Client: A tyrosine on a helix sits amid the site that my nanobody is meant to cover. The target is a SAV-6107-like HEPN domain-containing protein from Actinomycetes.

Target sequence: MDTRKTRTTSRKRSSRGGAVGSLGRAGRAEVHRGRAVAATGPSERFVEAYRAARCAAGALLAPGPRRRGPVDVWHRLAAEVPELGEWATAFGGYSALAAAVEDGLPRTISARMADDFLWAVGRFMDLVDQRLGVLGPAA

Starting nanobody: EVQLVESGGGLVQPGRSLTLSCAASGFISRFFRTGWYRQAPGKQRELVAAILGDTPLYADSVKGRFTISRDNAKNSIYLQMNSLRPEDTALYYCAAFDVEAGKTYWGQGTQVTVSS

Here is the predicted structure of the unmutated complex.
Amino acid sequence: MDTRKTRTTSRKRSSRGGAVGSLGRAGRAEVHRGRAVAATGPSERFVEAYRAARCAAGALLAPGPRRRGPVDVWHRLAAEVPELGEWATAFGGYSALAAAVEDGLPRTISARMADDFLWAVGRFMDLVDQRLGVLGPAA
Amino acid sequence: EVQLVESGGGLVQPGRSLTLSCAASGFISRFFRTGWYRQAPGKQRELVAAILGDTPLYADSVKGRFTISRDNAKNSIYLQMNSLRPEDTALYYCAAFDVEAGKTYWGQGTQVTVSS
């Protein structure tokens, strides 16, 4: 007879959509960080590091019904996680430069700038990992 | 603790130039971003120029007139201010964001006054 099994794939992060979303964004942040480390040019390194920072910031933000604009992640971070507000200001100051480089506009990004930026992103991601409870042994 | 000390402020006529200097104790190259902010009476403190590595960032109001530079050997940053205008009148602060502490260190400020 009718044995239809509507197979509800419960592979979804069923009960904790917020927690699963945060871990997904933290995972994407690590992918971008890896690309920044492996990049051969400073513009690619800078852009991938900036993307890593944005994804990491996004991992700390509550999901909401509003659409998040590209410029809003840093304002939201400052509002929702005030103790990281100076980080939000520091990275937010580079949003326009990152967008310009992504759009192929001629901008000079030195190797030193890209390396210093990636270094700071690494420290920021450690703080994000601490807040998400995924930190390694020495925190 | 890092200490930042500004110098080079003063009273100048419109159209003239000044160079601000900021000397730091400690390792200024360890900061994510170092730069200059200013605050005019009754206004909020605003970014003027910042430098990360050797890549500068400028507020729109000063692009083409001001130049930020860093001399790691002297542990110093500089702001060359050309074509000064009365609206550049402010107390100018050196600032550095310390990534490890997650906070900004500020100097005491140096006054720049541009008037006829």
């Amino acid at each position: 007879m009718d044995t239809r099994k509507t197979r509800t794939t419960s592979r979804k992060r069923s009960s904790r959509g917020g927690a699963v979303g945060s871990l997904g964004r933290a995972g994407r942040a690590e992918v971008h960080r890896g690309r920044a480390v492996a990049a051969t040019g400073p513009s690619e390194r800078f852009v991938e590091a900036y993307r890593a920072a944005r994804c990491a910031a996004g991992a700390l933000l509550a999901p909401g019904p509003r659409r998040r604009g590209p410029v809003d992640v840093w304002h939201r971070l400052a509002a929702e996680v005030p103790e990281l507000g100076e980080w939000a200001t520091a990275f937010g100051g580079y949003s326009a430069l990152a967008a310009a480089v992504e759009d192929g506009l001629p901008r000079t990004i030195s190797a030193r700038m890209a390396d210093d930026f990636l270094w700071a992103v690494g420290r920021f991601m450690d703080l994000v990992d601490q807040r998400l409870g995924v930190l390694g042994p020495a925190a | 603790e890092v200490q930042l000390v500004e110098s080079g402020g003063g009273l100048v006529q419109p159209g003239r130039s000044l160079t601000l200097s900021c000397a730091a104790s400690g390792f200024i190259s360890r900061f994510f971003r170092t730069g200059w902010y200013r605050q005019a009476p009754g206004k909020q403190r605003e970014l003027v120029a910042a430098i990360l590595g050797d890549t500068p960032l400028y507020a729109d109001s000063v692009k083409g007139r001001f130049t930020i530079s860093r001399d790691n050997a002297k542990n110093s940053i500089y702001l060359q201010m050309n074509s000064l205008r009365p609206e550049d009148t402010a107390l100018y602060y050196c600032a550095a964001f310390d990534v490890e502490a997650g906070k900004t260190y500020w100097g005491q400020g140096t006054q720049v006054t541009v008037s006829s």

Consultant: That is target Tyr94, initially touched by binder Phe32 and Arg33 in CDR1 and Leu52 and Leu57 in CDR2. CDR3 lies against target Glu86, Trp87 and their neighbours. Numbering is sequential along each chain, with no antibody scheme. Every structure and effect on binding here comes from computation, not experiment. Each design is built on the best so far, the incumbent, and compared with it.

Client: Is Asp54Glu with Leu57Asn an upgrade over the starting design?

Consultant: No, it's a large predicted downgrade. In CDR2, Asp54 hydrogen-bonds to target Ser110 and Leu57 rests against target Tyr94. A polar asparagine may cover that ring poorly, but the variant has no reliable pose to confirm it. The start remains the incumbent.

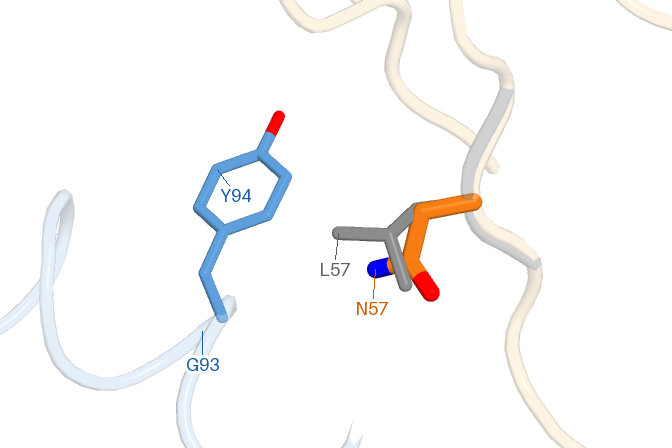
Leu57Asn laid onto the earlier pose beside target Gly93 and Tyr94, with the old side chain gray, the new one orange and target residues blue. These views use one predicted model apiece and draw its polar contacts as dashes; the text follows the consensus of the predictions, so the two can differ.

Client: Should Phe32Leu with Gly53Lys be avoided?

Consultant: Yes, predicted binding drops sharply, and the binder cannot be placed with confidence. Phe32 lies among target Ala90, Phe91, Tyr94, Phe117 and Ala120, a hydrophobic patch that leucine may underfill. Gly53 in CDR2 grazes target Arg112, Met113 and Asp116, where lysine could bring crowding or repulsion from the arginine.

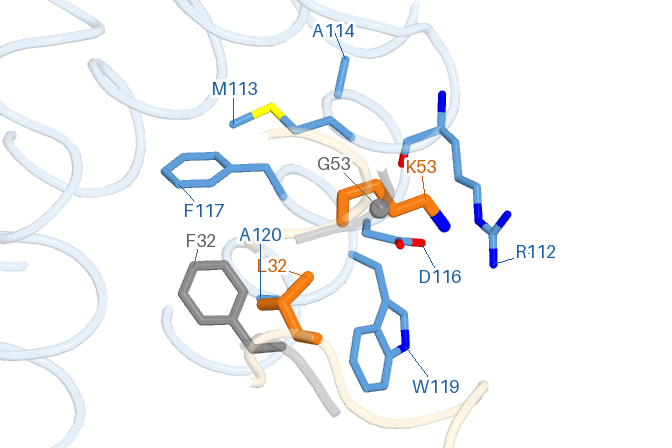
Phe32Leu and Gly53Lys laid onto the earlier pose, with target Arg112, Met113, Asp116 and Phe117.

Client: Does Leu52Ser with Thr55Val retain, exceed or fall short of the incumbent's binding?

Consultant: It exceeds it in the prediction, and both CDR2 mutations carry forward. Leu52 contacts target Tyr94, Met113, Asp116 and Phe117; the smaller serine keeps Met113 and hydrogen-bonds to Tyr94. Val55 meets target Met113 as threonine does, with a methyl replacing the hydroxyl, which plausibly suits methionine. Binder Phe32 and Arg33 leave Tyr94, while Arg33 gains contact with target Ala90 and a hydrogen bond to the Gly92 backbone. Either mutation could account for the gain.

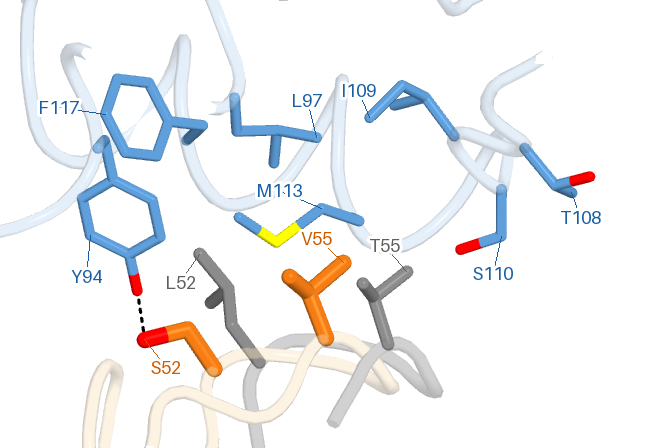
Leu52Ser and Thr55Val with target Tyr94, Met113 and Phe117.

Client: Hypothetically, would Phe32Met with Phe97Leu make binding worse or better?

Consultant: Far worse, as modelled, with no dependable pose. Phe32 now touches target Ala90, Phe91, Asp116, Phe117 and Ala120, while Phe97 in CDR3 sits against target Glu86, Trp87 and Ala90. Both replacements are hydrophobic, which suggests that ring shape or size matters in at least one place.

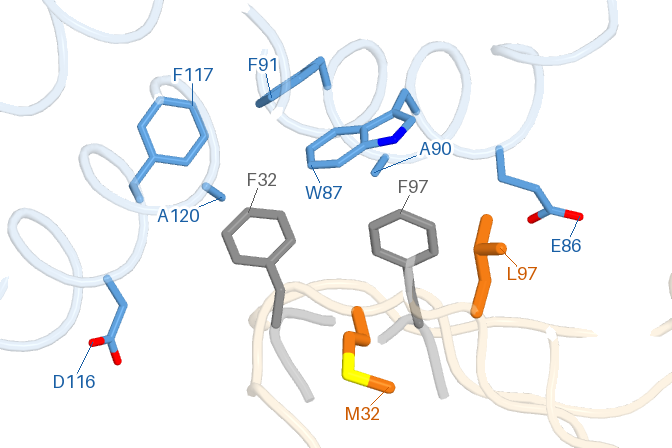
Phe32Met and Phe97Leu with target Trp87, Ala90, Phe91 and Phe117.

Client: Is binding worse or better with Phe32Trp and Ser52Ala?

Consultant: It's predicted to be much worse. Alanine lacks the hydroxyl that Ser52 offers target Tyr94, and tryptophan may be too bulky for the space beside target Phe91 and Phe117. No convincing complex emerges, so both explanations are inferences.

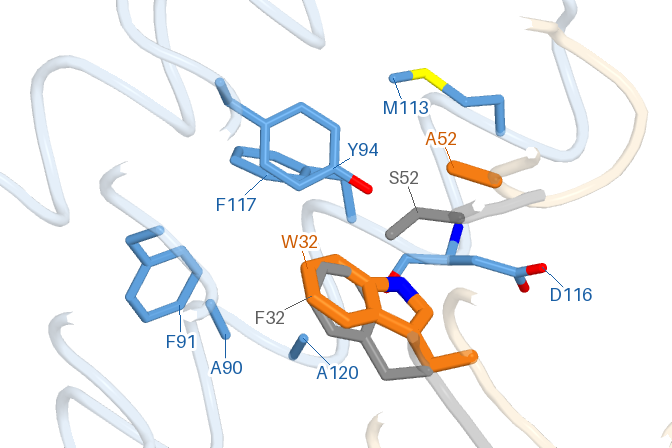
Phe32Trp and Ser52Ala with target Phe91, Tyr94, Met113 and Phe117.

Client: Does the design with Asp54Glu and Phe97Ser lose affinity?

Consultant: Yes, much of its predicted affinity is lost, and its placement is uncertain. Serine removes the ring lying against target Trp87 and Ala90. That seems more disruptive than lengthening the acid beside target Ser110, though the effects aren't separated.

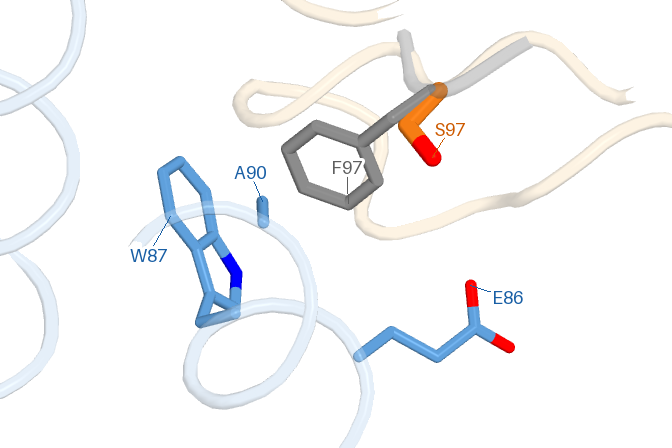
Phe97Ser laid onto the earlier pose, with target Glu86, Trp87 and Ala90.

Client: Is Phe97Tyr with Gly102Thr an upgrade?

Consultant: No, it's a steep computed downgrade, without a trustworthy pose. Tyrosine keeps the ring but adds a hydroxyl that may lack room or a partner. Gly102 in CDR3 only brushes target Glu86 and Trp87, yet a branched threonine could distort the loop, since glycine allows backbone angles that other residues resist.

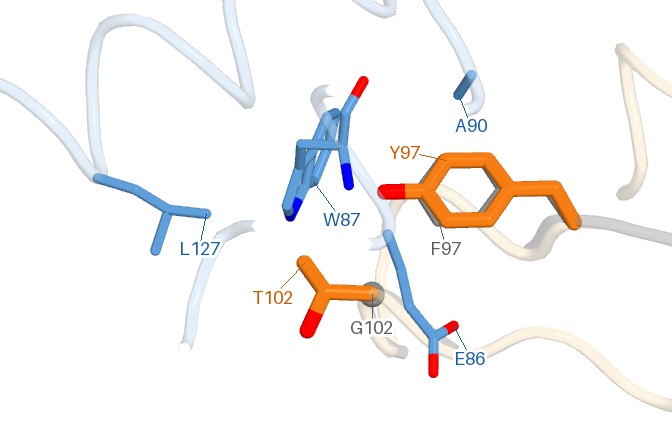
Phe97Tyr and Gly102Thr laid onto the earlier pose, with target Glu86, Trp87, Ala90 and Leu127.

Client: Should I avoid Phe97Ser with Glu100Asp?

Consultant: Yes, expected binding falls a long way. The ring at binder position 97 goes again, and shortening Glu100 in CDR3 may pull it off target Trp119. The variant's pose is too uncertain to tell.

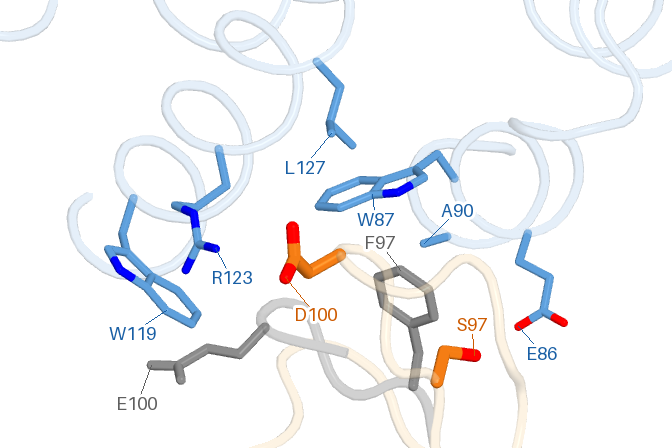
Phe97Ser and Glu100Asp laid onto the earlier pose, with target Trp87, Ala90, Trp119 and Arg123.

Client: Does Phe97Val with Gly102Asp match, exceed or fall short of the incumbent?

Consultant: It falls far short in predicted binding and finds no clear pose. Valine probably cannot span the surface that Phe97 covers, and aspartate at binder position 102 would put a negative charge near target Glu86.

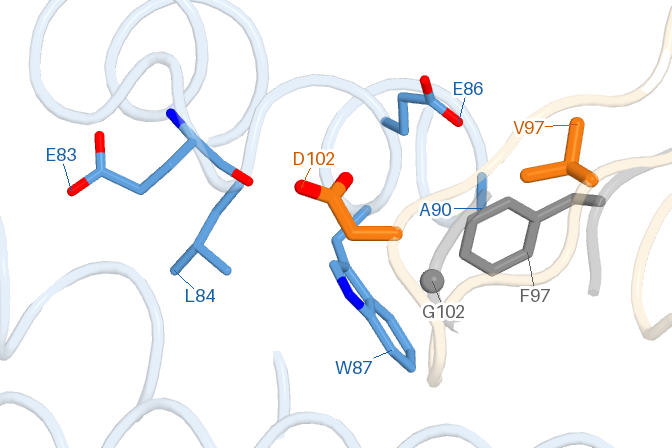
Gly102Asp and Phe97Val laid onto the earlier pose, with target Glu83, Glu86, Trp87 and Ala90.

Client: Would Arg33Thr with Glu100Tyr make this a worse binder or a better one?

Consultant: Much worse, by prediction. Arg33 hydrogen-bonds to the target backbone at Thr89, Ala90 and Gly92, whereas the short threonine merely touches Ala90. Tyr100 keeps the contact with target Trp119 and adds hydrogen bonds to target Asp116 and, through its backbone, Arg123, although binder Val99 loses Arg123. The new bonds apparently don't repay the losses.

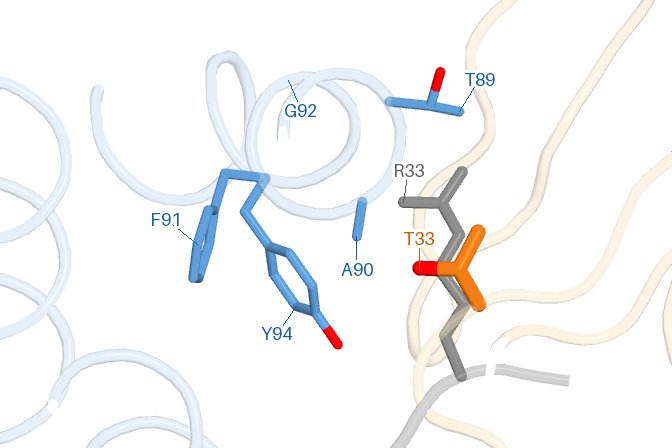
Arg33Thr with target Thr89, Ala90, Gly92 and Tyr94.

Client: Is binding worse or better with Ser52Leu and Glu100Leu?

Consultant: Worse, as computed. Leu100 still touches target Trp119. The restored Leu52 leans on target Tyr94 but gives up serine's hydrogen bond and its contact with target Met113. Binder Phe32 returns to Tyr94, while Arg33 loses its bonds to target Ala90 and Gly92. This partly undoes the earlier rearrangement, supporting serine at 52 without isolating it.

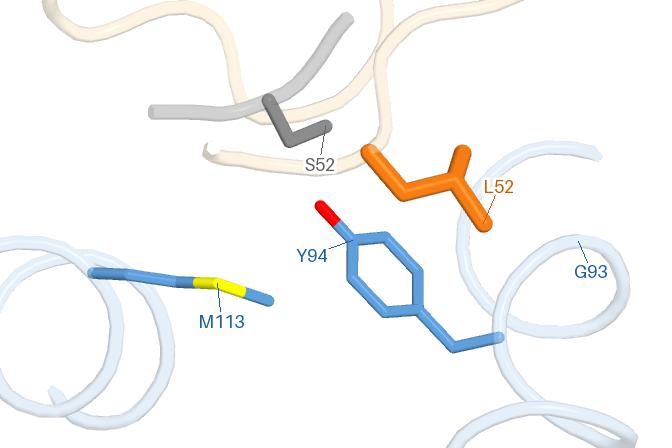
Ser52Leu with target Gly93, Tyr94 and Met113.

Client: Does Arg33Asn with Phe97Leu cost affinity?

Consultant: Yes, predicted affinity is lost, and the binder sits differently. Asn33 bonds to the backbone of target Gly93 and touches Tyr94. Leu97 also lies on those two, away from the target Trp87 patch, which suggests that the original side chains help set the binder's position.

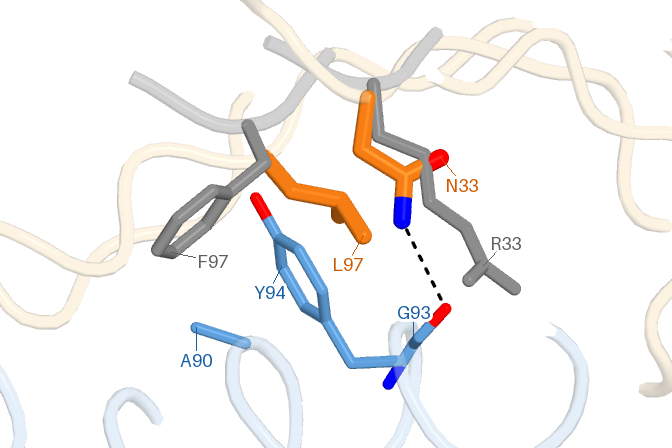
Arg33Asn and Phe97Leu with target Ala90, Gly93 and Tyr94, the old binder laid onto the new pose.

Client: Is Arg33Gln with Lys103Asp an upgrade over the incumbent?

Consultant: No, it's a large downgrade in modelled binding. Gln33 touches target Ala90 but makes none of arginine's backbone bonds. In CDR3, Lys103 skims target Glu86, while Asp103 has no lasting contact, and neighbouring Thr104 loses its backbone bond to Glu86. Repulsion between the acids may contribute.

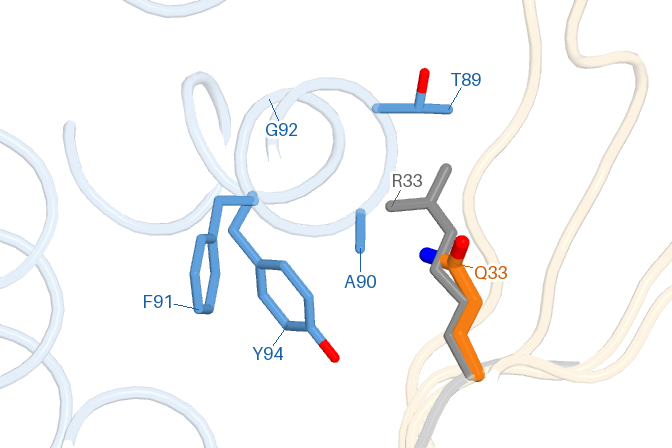
Arg33Gln with target Thr89, Ala90, Gly92 and Tyr94.

Client: Should Asp54Gln with Leu57Asn be avoided?

Consultant: Yes, predicted binding drops. Neither new side chain holds a steady contact, so the bond to target Ser110 and leucine's cover of target Gly93 and Tyr94 disappear. Binder Arg33 also loses its bonds to the target backbone. Binder Phe32, Ser52 and Gly53 gain contacts with Tyr94, apparently too little to compensate.

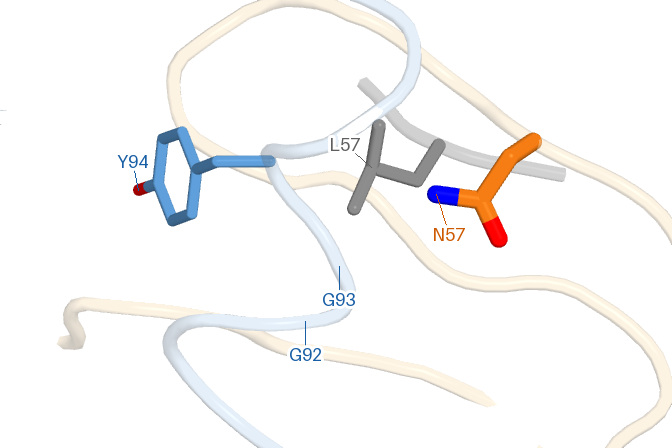
Leu57Asn with target Gly92, Gly93 and Tyr94.

Client: Does Gly53Thr with Thr104His retain, exceed or fall short of the incumbent's binding?

Consultant: It's predicted to exceed it, and becomes the incumbent. Where glycine hardly reaches target Met113, Thr53 fits against Arg112 and Met113 and hydrogen-bonds to target Asp116. His104 in CDR3 keeps threonine's backbone and side-chain bonds to target Glu86 and adds packing against Glu86, Thr89 and Ala90. Both seem to fill unused space. Framework Tyr37 now meets target Thr89, and binder Phe32 and Arg33 move onto Tyr94, with Phe32 leaving target Ala90, Phe91 and Phe117.

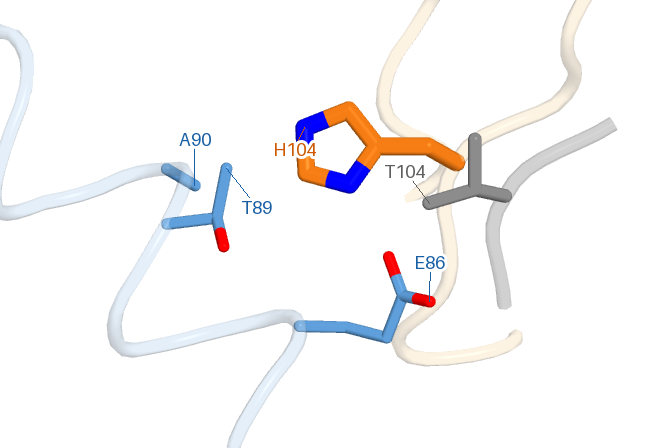
Thr104His with target Glu86, Thr89 and Ala90.

Client: Hypothetically, would Arg33Leu with Asp54Glu make binding worse or better?

Consultant: Better, in the prediction, so both carry forward. In this incumbent Arg33 only rests on target Tyr94, so there are no backbone bonds to forfeit, unlike in the earlier replacements. Leucine offers a nonpolar surface to both Ala90 and Tyr94. Glu54 keeps the bond to target Ser110, presses against it and reaches target Arg112 for a salt bridge. Binder Phe32 trades Tyr94 for target Phe117. The earlier losses involving Asp54Glu may therefore reflect its companion mutations or the different background.

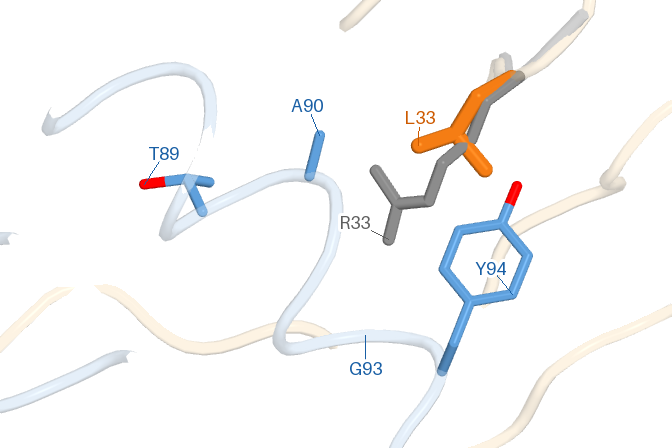
Arg33Leu with target Thr89, Ala90, Gly93 and Tyr94.

Client: Is binding worse or better with Thr53Gly and His104Thr?

Consultant: Worse, as modelled, so the incumbent stands. Gly53 lets go of target Arg112, Met113 and Asp116, and Thr104 keeps only a hydrogen bond to target Glu86. Binder Glu54 also loses target Ser110, and Lys103 loses Glu86, suggesting that the larger side chains help position their neighbours.

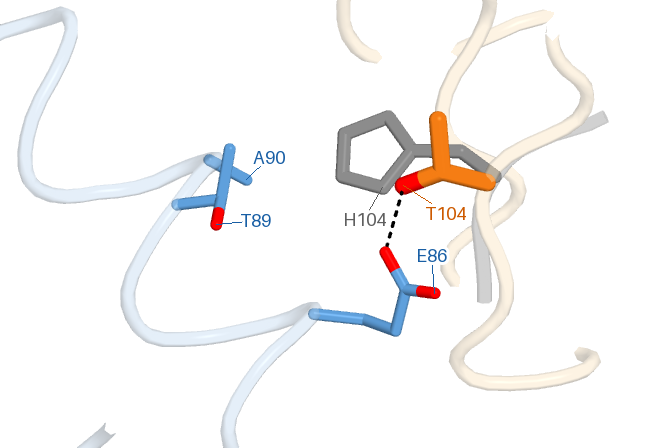
His104Thr with target Glu86, Thr89 and Ala90.

Client: Which design is best overall?

Consultant: The one carrying Arg33Leu, Leu52Ser, Gly53Thr, Asp54Glu, Thr55Val and Thr104His. Its predicted binding is far better than the start's, and its interface is modelled with confidence.

Final sequence: EVQLVESGGGLVQPGRSLTLSCAASGFISRFFLTGWYRQAPGKQRELVAAISTEVPLYADSVKGRFTISRDNAKNSIYLQMNSLRPEDTALYYCAAFDVEAGKHYWGQGTQVTVSS

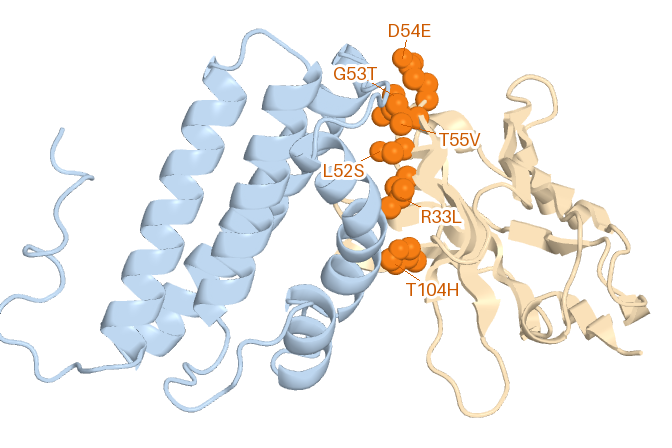
The whole final complex, with the target pale blue, the binder pale orange and side chains that differ from the start as orange spheres.

Client: What does this target want from a binder?

Consultant: The predictions favor a hydrophobic centre with well-placed polar partners, though paired mutations make each position's preference an inference. They favor phenylalanine at binder 32, against target Phe117 and Ala120, and at 97, against target Trp87 and Ala90. Binder Val99, never varied, covers target Trp87 and Trp119. Around target Tyr94, they favor leucines at binder 33 and 57 and a small hydrogen-bonding serine at 52.

In CDR2, they also favor threonine at 53 for target Asp116, glutamate at 54 for Ser110 and Arg112, and valine at 55 for Met113. In CDR3, histidine at 104 both bonds to and covers target Glu86.

They argue against replacing either phenylalanine, putting asparagine at binder 57, or placing acids at 102 or 103 near target Glu86. Shorter polar residues at binder 33 also fare poorly where they displace an arginine bonded to the target's backbone.